# Designing a minibinder against a Paenibacillus HEPN domain-containing protein

The target is a HEPN domain-containing protein from Paenibacillus.

Target sequence: MENDFCYKIKNYRELAHYHMQLAYFMRNNHQFKTSLILCNLALTSIARALYIYEIRSNSSSQDTIFDDFLLLMHKAPNIDPEIADLVNRIDLLCYSEDGVTIDQKNTDKLIQKTADTLTMVSSKLILPKLK

Starting minibinder: SSEEKKEKLEQIISAVSLLVKEGNAGLLSIKEVKKAAKAIIKEFSSNNDEEDEEEKEEVKEALKALLKKAEKQ

Structure prediction before any mutation:
């Protein structure tokens, strides 16, 4: 039971990292919207890891994928509002009207904020080694 | 430059394939996979004007086929 939670938390953390690596690659190839989409997927993945981490000792809850990041944030006890704000800002840039041009400077700012957020949340995930 | 173009195309295909695999594994919802993949394909179509139109259409159709396979779950 506890090892299953640890495995899932580690999987979502690794998934967040991998999406972030792809985000850097896509930014370097001037696919700025794709880069930010990958940032949002990284943020969603690390938020799922944090949610599972927070419920692991008090929960009979099942493994449920949340279709919507806002629903995930609503159910998570103490998710930092700064994370929700960042996800919402990126979502608006990526999925609202297609007339908005996403430039490199704005992309780099949001990538940096995403990386900082992943680092901050990852530091809260205190897990025993599984390997 | 030809190698750089090939790497870029491979990474775009890899990104969409990853999303489909994550959806199949239950790590991402089908809604998330569809939303992200469609936006990635749309940006690829818009930003790669120096690509041959026939090659671009072939890649776009391959990405759509991967996404359609994910929808059948």
């Amino acid at each position: 039971m506890e090892n299953d939670f640890c495995y899932k938390i580690k999987n979502y953390r690794e998934l967040a990292h991998y999406h972030m690596q792809l985000a850097y690659f896509m930014r370097n190839n001037h696919q700025f919207k794709t880069s930010l989409i990958l940032c949002n997927l990284a943020l969603t993945s690390i938020a799922r890891a944090l949610y599972i981490y927070e419920i692991r000792s008090n929960s009979s809850s099942q493994d449920t994928i949340f279709d919507d990041f806002l629903l995930l944030m609503h159910k998570a006890p103490n998710i930092d509002p700064e994370i929700a704000d960042l996800v919402n800002r990126i979502d608006l840039l990526c999925y609202s009207e297609d007339g908005v041009t996403i430039d490199q400077k704005n992309t780099d700012k949001l990538i940096q904020k995403t990386a900082d957020t992943l680092t901050m949340v990852s530091s809260k995930l205190i897990l025993p080694k599984l390997k | 430059s030809s190698e750089e173009k090939k790497e870029k195309l491979e990474q775009i295909i890899s990104a969409v394939s990853l999303l489909v695999k994550e959806g199949n594994a239950g790590l991402l919802s089908i809604k998330e996979v569809k939303k992200a993949a469609k936006a990635i394909i749309k940006e690829f179509s818009s930003n790669n004007d120096e690509e041959d139109e026939e090659e671009k259409e072939e890649v776009k159709e391959a990405l759509k086929a991967l996404l359609k396979k994910a929808e059948k779950q």

Every structure and binding effect we discuss is computed rather than measured.

## Helix 1 and the far end of helix 2

In our first trial, the E7S+F44M variant's predicted binding parallels that of the parent sequence, our best design so far, which we keep. Binder E7 rests against target F25, and the shorter serine loses that contact. At binder position 44, methionine only grazes target Q31, as phenylalanine does. Neither position seems to bear much load.

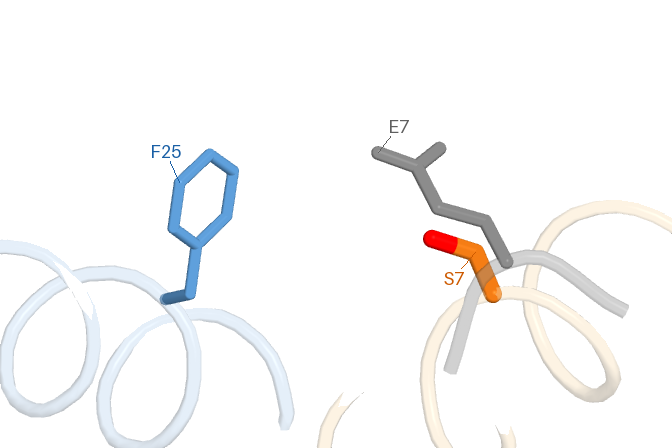
E7S beside target F25, with the old side chain in gray, the new one in orange and the target in blue. The close-ups each come from a single predicted structure, whose polar contacts are dashed; the text goes by what most predictions agree on, which may be fewer bonds.

Next, K8L: a better binder, by prediction. Lysine at this helix 1 position packs against target N29, while leucine reaches both N29 and Q31. Those neighbors are polar but uncharged, so a nonpolar branch may cover their carbon atoms better than a flexible, charged lysine. K8L joins the parent sequence.

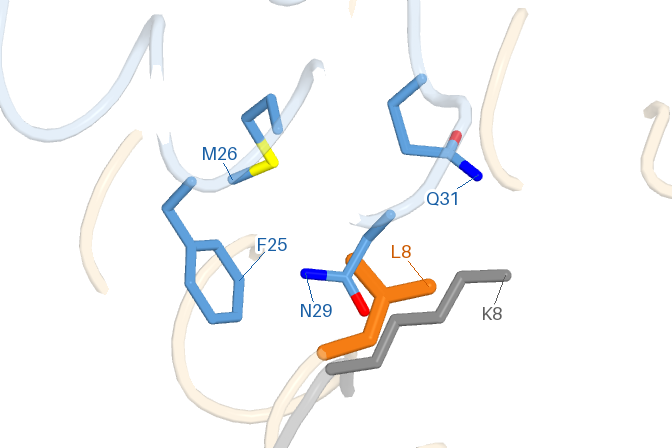
K8L with target F25, M26, N29 and Q31.

A quick pass on L18N+E43D: it seems to help predicted binding. On helix 1, leucine against target H19 gives way to an asparagine that packs on target Y18 and hydrogen-bonds to it. On helix 2, aspartate keeps glutamate's hydrogen bonds to target T34, including its backbone, and still packs on K33. It gives up the Q31 contact and the backbone bonds to F32 and K33.

Meanwhile, binder A36, A39 and N47 gain contacts with target L41, I37 and Q31, respectively. Perhaps the shorter acid lets helix 2 settle closer, but we cannot divide the credit. Both mutations carry forward.

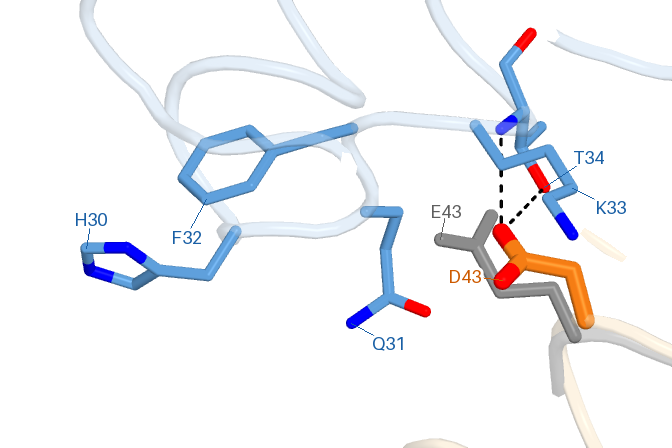
E43D with target H30, Q31, F32, K33 and T34.

The L8I+E32D variant is predicted to underperform the parent sequence by a wide margin, and we drop it. The model cannot place it reliably, so we have only the old contacts to go on. Isoleucine branches nearer the backbone than binder L8 and may fit target N29 and Q31 poorly. Aspartate may be too short for the salt bridge that binder E32, on helix 2, makes with target R48.

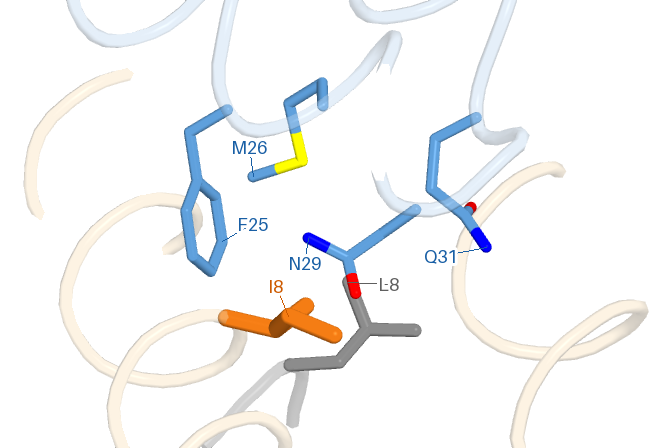
L8I with target F25, M26, N29 and Q31.

## The loops and the face of helix 2

D49S: no change in predicted binding. This binder position lies in the loop after helix 2, where neither residue makes lasting contact with the target. Its charge appears dispensable, and the parent sequence stands.

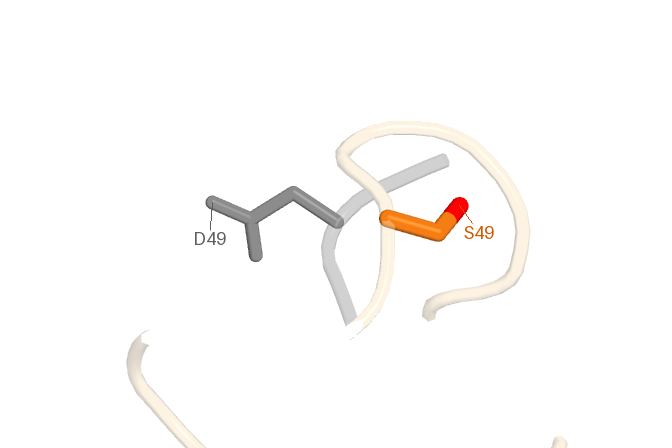
D49S, with no target residue near enough to draw.

A first look at A15S+L27D suggests that it badly hurts predicted binding, leaving no dependable pose. Binder A15, on helix 1, just brushes target Y18 and L22. Binder L27, in the following loop, packs on target Y12 and L15 and hydrogen-bonds to Y12 through its backbone. Putting a charge on that greasy patch is plausibly costly, though the serine may contribute. We keep neither.

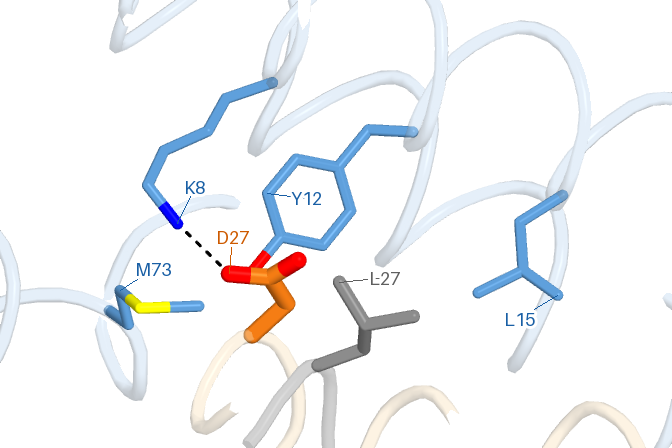
L27D with target K8, Y12, L15 and M73.

The A39G+E61K variant outperforms the parent sequence in predicted binding. Binder A39, on helix 2, packs against target I37 and Y95, whereas glycine only skims them and K33. Position 61, on helix 3, has no stable target contact with either charge. The contacts do not explain this gain, and both mutations go forward together.

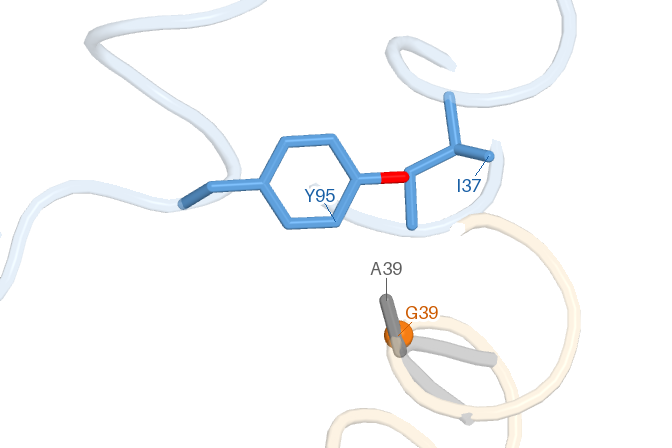
A39G with target I37 and Y95.

L27V+I40V: essentially no change in computed binding. Binder V27 keeps the backbone hydrogen bond and the packing with target Y12, but loses L15. On helix 2, binder V40 keeps target T34 and loses I37. Smaller hydrophobic residues apparently suffice here, but they offer no gain, so the parent sequence stays.

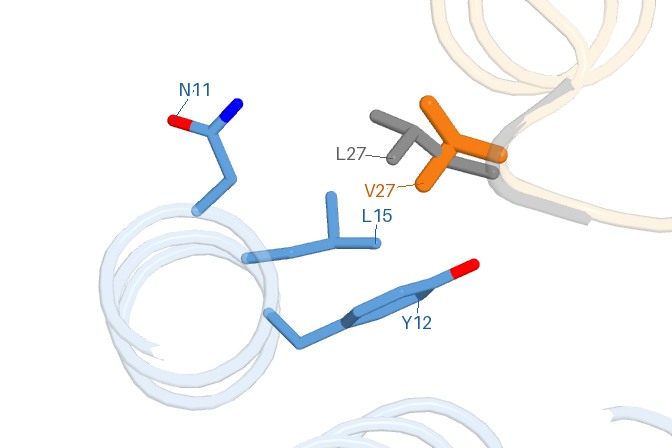
L27V with target N11, Y12 and L15.

On to A36L, which seems to hurt predicted binding severely. Alanine on helix 2 packs against target L41, and leucine adds I37. Binder L28 also gains L41, and the backbone of binder K35 gains a hydrogen bond to target Y95, while binder S29 loses target M73. More contact is not necessarily a better fit: the larger side chain may push the helix out of its preferred seat. We keep alanine.

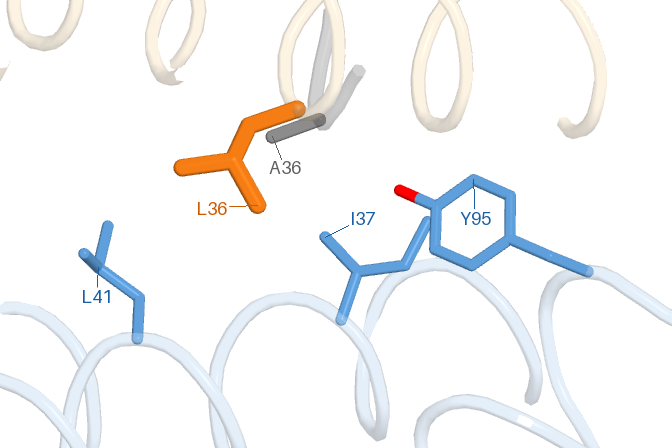
A36L with target I37, L41 and Y95.

The A36L+N47G variant's modelled binding falls far below the parent sequence's. Leucine again touches target I37 and L41, with the same gains at binder L28 and K35. Glycine removes the hydrogen bond and packing between binder N47, at the end of helix 2, and target Q31. Since A36L alone already fares so poorly, we learn little about N47, and we discard the pair.

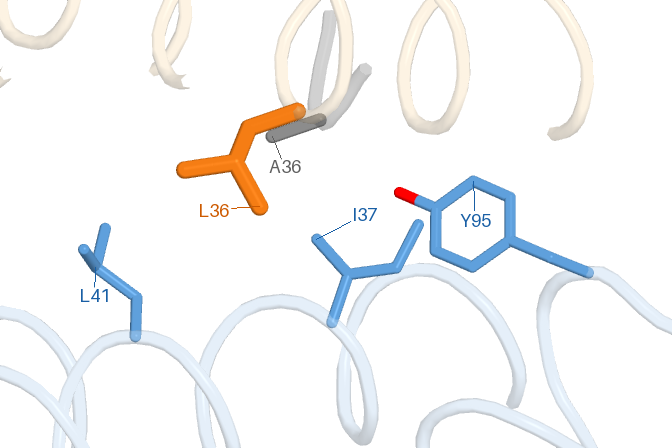
A36L, in the variant that also carries N47G, with target I37, L41 and Y95.

L28E: a much worse binder in the prediction, with no trustworthy pose. Binder L28 sits in the loop and only lightly touches target L15, L41, R48 and M73. Despite the nearby arginine, those surroundings are mostly nonpolar and probably unsuited to a carboxylate. Leucine may also support the loop's shape. It stays.

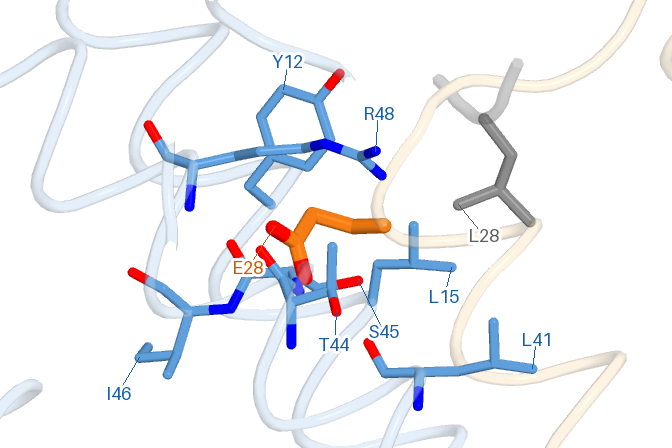
L28E laid onto the parent sequence's pose, with target Y12, L15, L41, T44, S45, I46 and R48.

## Along helix 1 and across to helix 2

A quick check of E7K+A65K: it looks neutral for predicted binding. Binder K7 packs on target F25 just as glutamate does, presumably through its carbon chain, so the sign of the charge seems unimportant. Position 65, on helix 3, stays clear of the target before and after. Binder S29 loses target M73 at no evident cost. The parent sequence is unchanged.

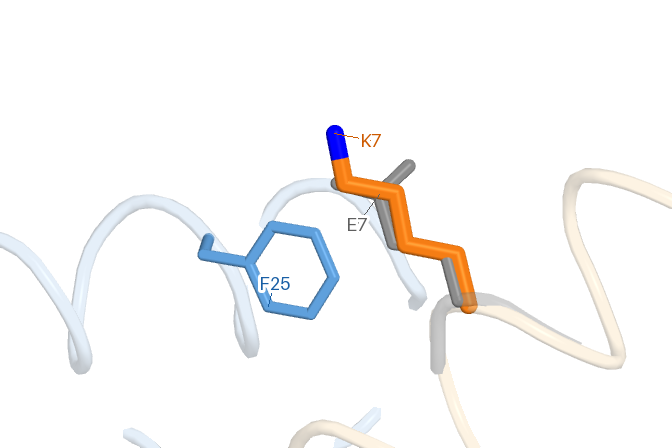
E7K with target F25.

The A15L+S29M variant is expected to bind far less well than the parent sequence, and the model finds no convincing placement. Both mutations enlarge small binder residues: A15 lies close to target Y18 and L22, and S29, in the loop, rests on target M73. Crowding at either site is plausible, but we cannot tell which. We drop both.

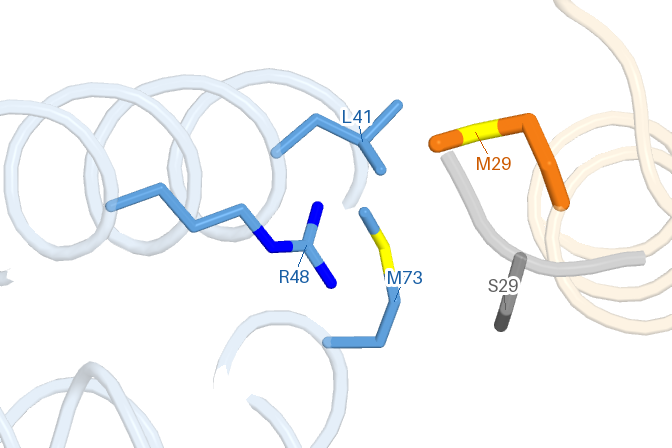
S29M laid onto the parent sequence's pose, with target L41, R48 and M73.

E22V+E32D: a worse binder, as modelled. Binder V22, on helix 1, keeps glutamate's packing on target L15 but cannot form its hydrogen bond to target H19. Binder D32 barely reaches target R48, and the salt bridge is gone. Elsewhere, binder L19 gains target L41, while binder L27 and S29 lose target L15 and M73, respectively.

The two lost polar links may explain the decline, and we retain both glutamates. Notice that this variant still has a pose, so E32D alone may not account for the collapse of L8I+E32D.

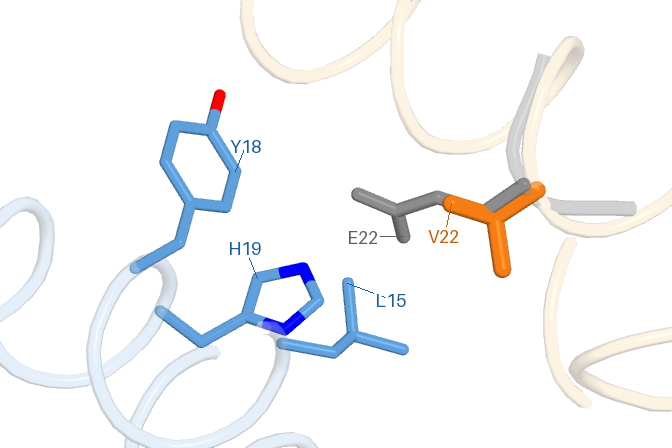
E22V with target L15, Y18 and H19.

Turning to I12L+I40N, it seems to hurt predicted binding greatly, and no reliable pose emerges. Binder I12, on helix 1, packs on target M26, and leucine changes its shape. Binder I40 packs on target T34 and I37, and asparagine makes it polar. Valine's tolerance at position 40 suggests a need for nonpolar character, though I12L could also be responsible. Both isoleucines stay.

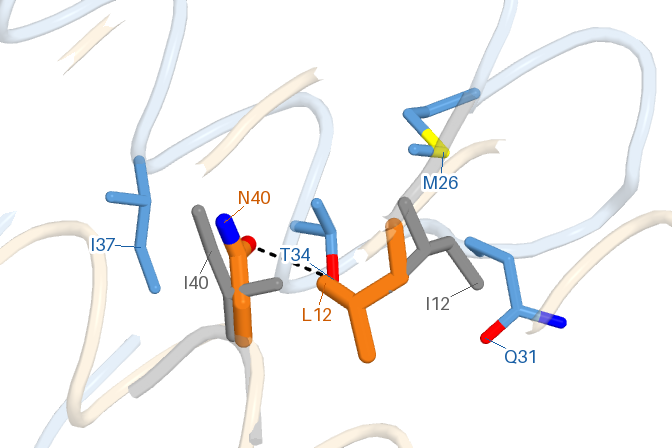
I40N and I12L with target M26, Q31, T34 and I37.

The K35F+F44Q variant's predicted binding greatly underperforms the parent sequence's. On helix 2, binder K35 both packs on target Y95 and forms a salt bridge with target D91, whereas phenylalanine keeps only the packing. Binder Q44 gains a hydrogen bond to target Q31, but binder L27 loses its backbone bond to target Y12. The lost salt bridge is a likely contributor, though it is not tested alone. We keep neither mutation.

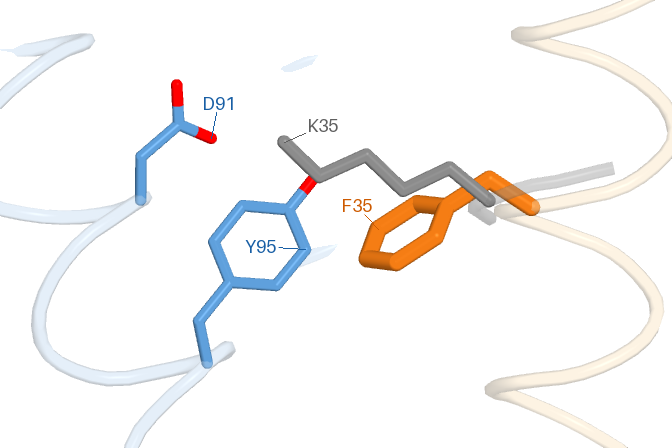
K35F with target D91 and Y95.

## The whole interface

Our best design carries K8L+L18N+A39G+E43D+E61K. It is predicted to bind far better than the starting design, with a confidently modelled interface.

Final sequence: SSEEKKELLEQIISAVSNLVKEGNAGLLSIKEVKKAAKGIIKDFSSNNDEEDEEEKEEVKKALKALLKKAEKQ

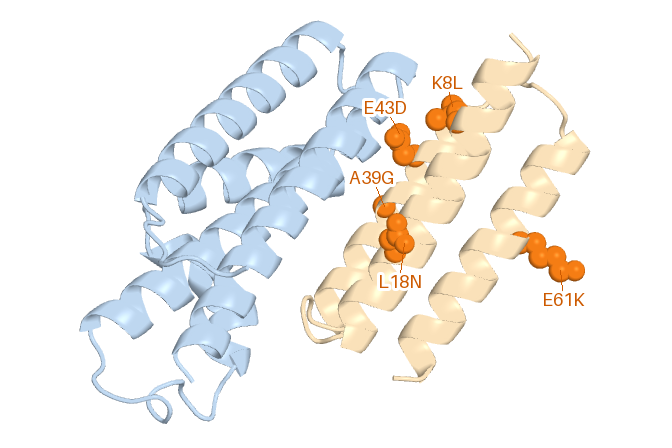
The final complex, with the target in pale blue, the binder in pale orange and the side chains that differ from the start as orange spheres.

So what does this target want? Along helix 1, the predictions favor leucine at binder position 8 against target N29 and Q31, with binder I12 retained on target M26. The best design also has hydrogen bonds from binder N18 and E22 to target Y18 and H19. In the loop, the predictions favor hydrophobic residues at binder 27 and 28, beside target Y12 and L15.

Along helix 2, they favor long charged side chains, with binder E32 reaching target R48 and binder K35 reaching target D91. Binder 36 does best small against target L41, binder 40 nonpolar against target T34 and I37, and binder D43 supplies hydrogen bonds to T34. Glycine is accommodated at binder 39, while binder 7, 49 and 65 appear permissive.

The clearest changes to avoid, each tested alone, are leucine at binder 36 and glutamate at binder 28. The paired mutations also caution against breaking the salt bridges, making binder 27 or 40 polar, or enlarging binder 15 and 29. Overall, the predictions favor snug nonpolar packing, supported by polar side chains of just the length to reach their partners.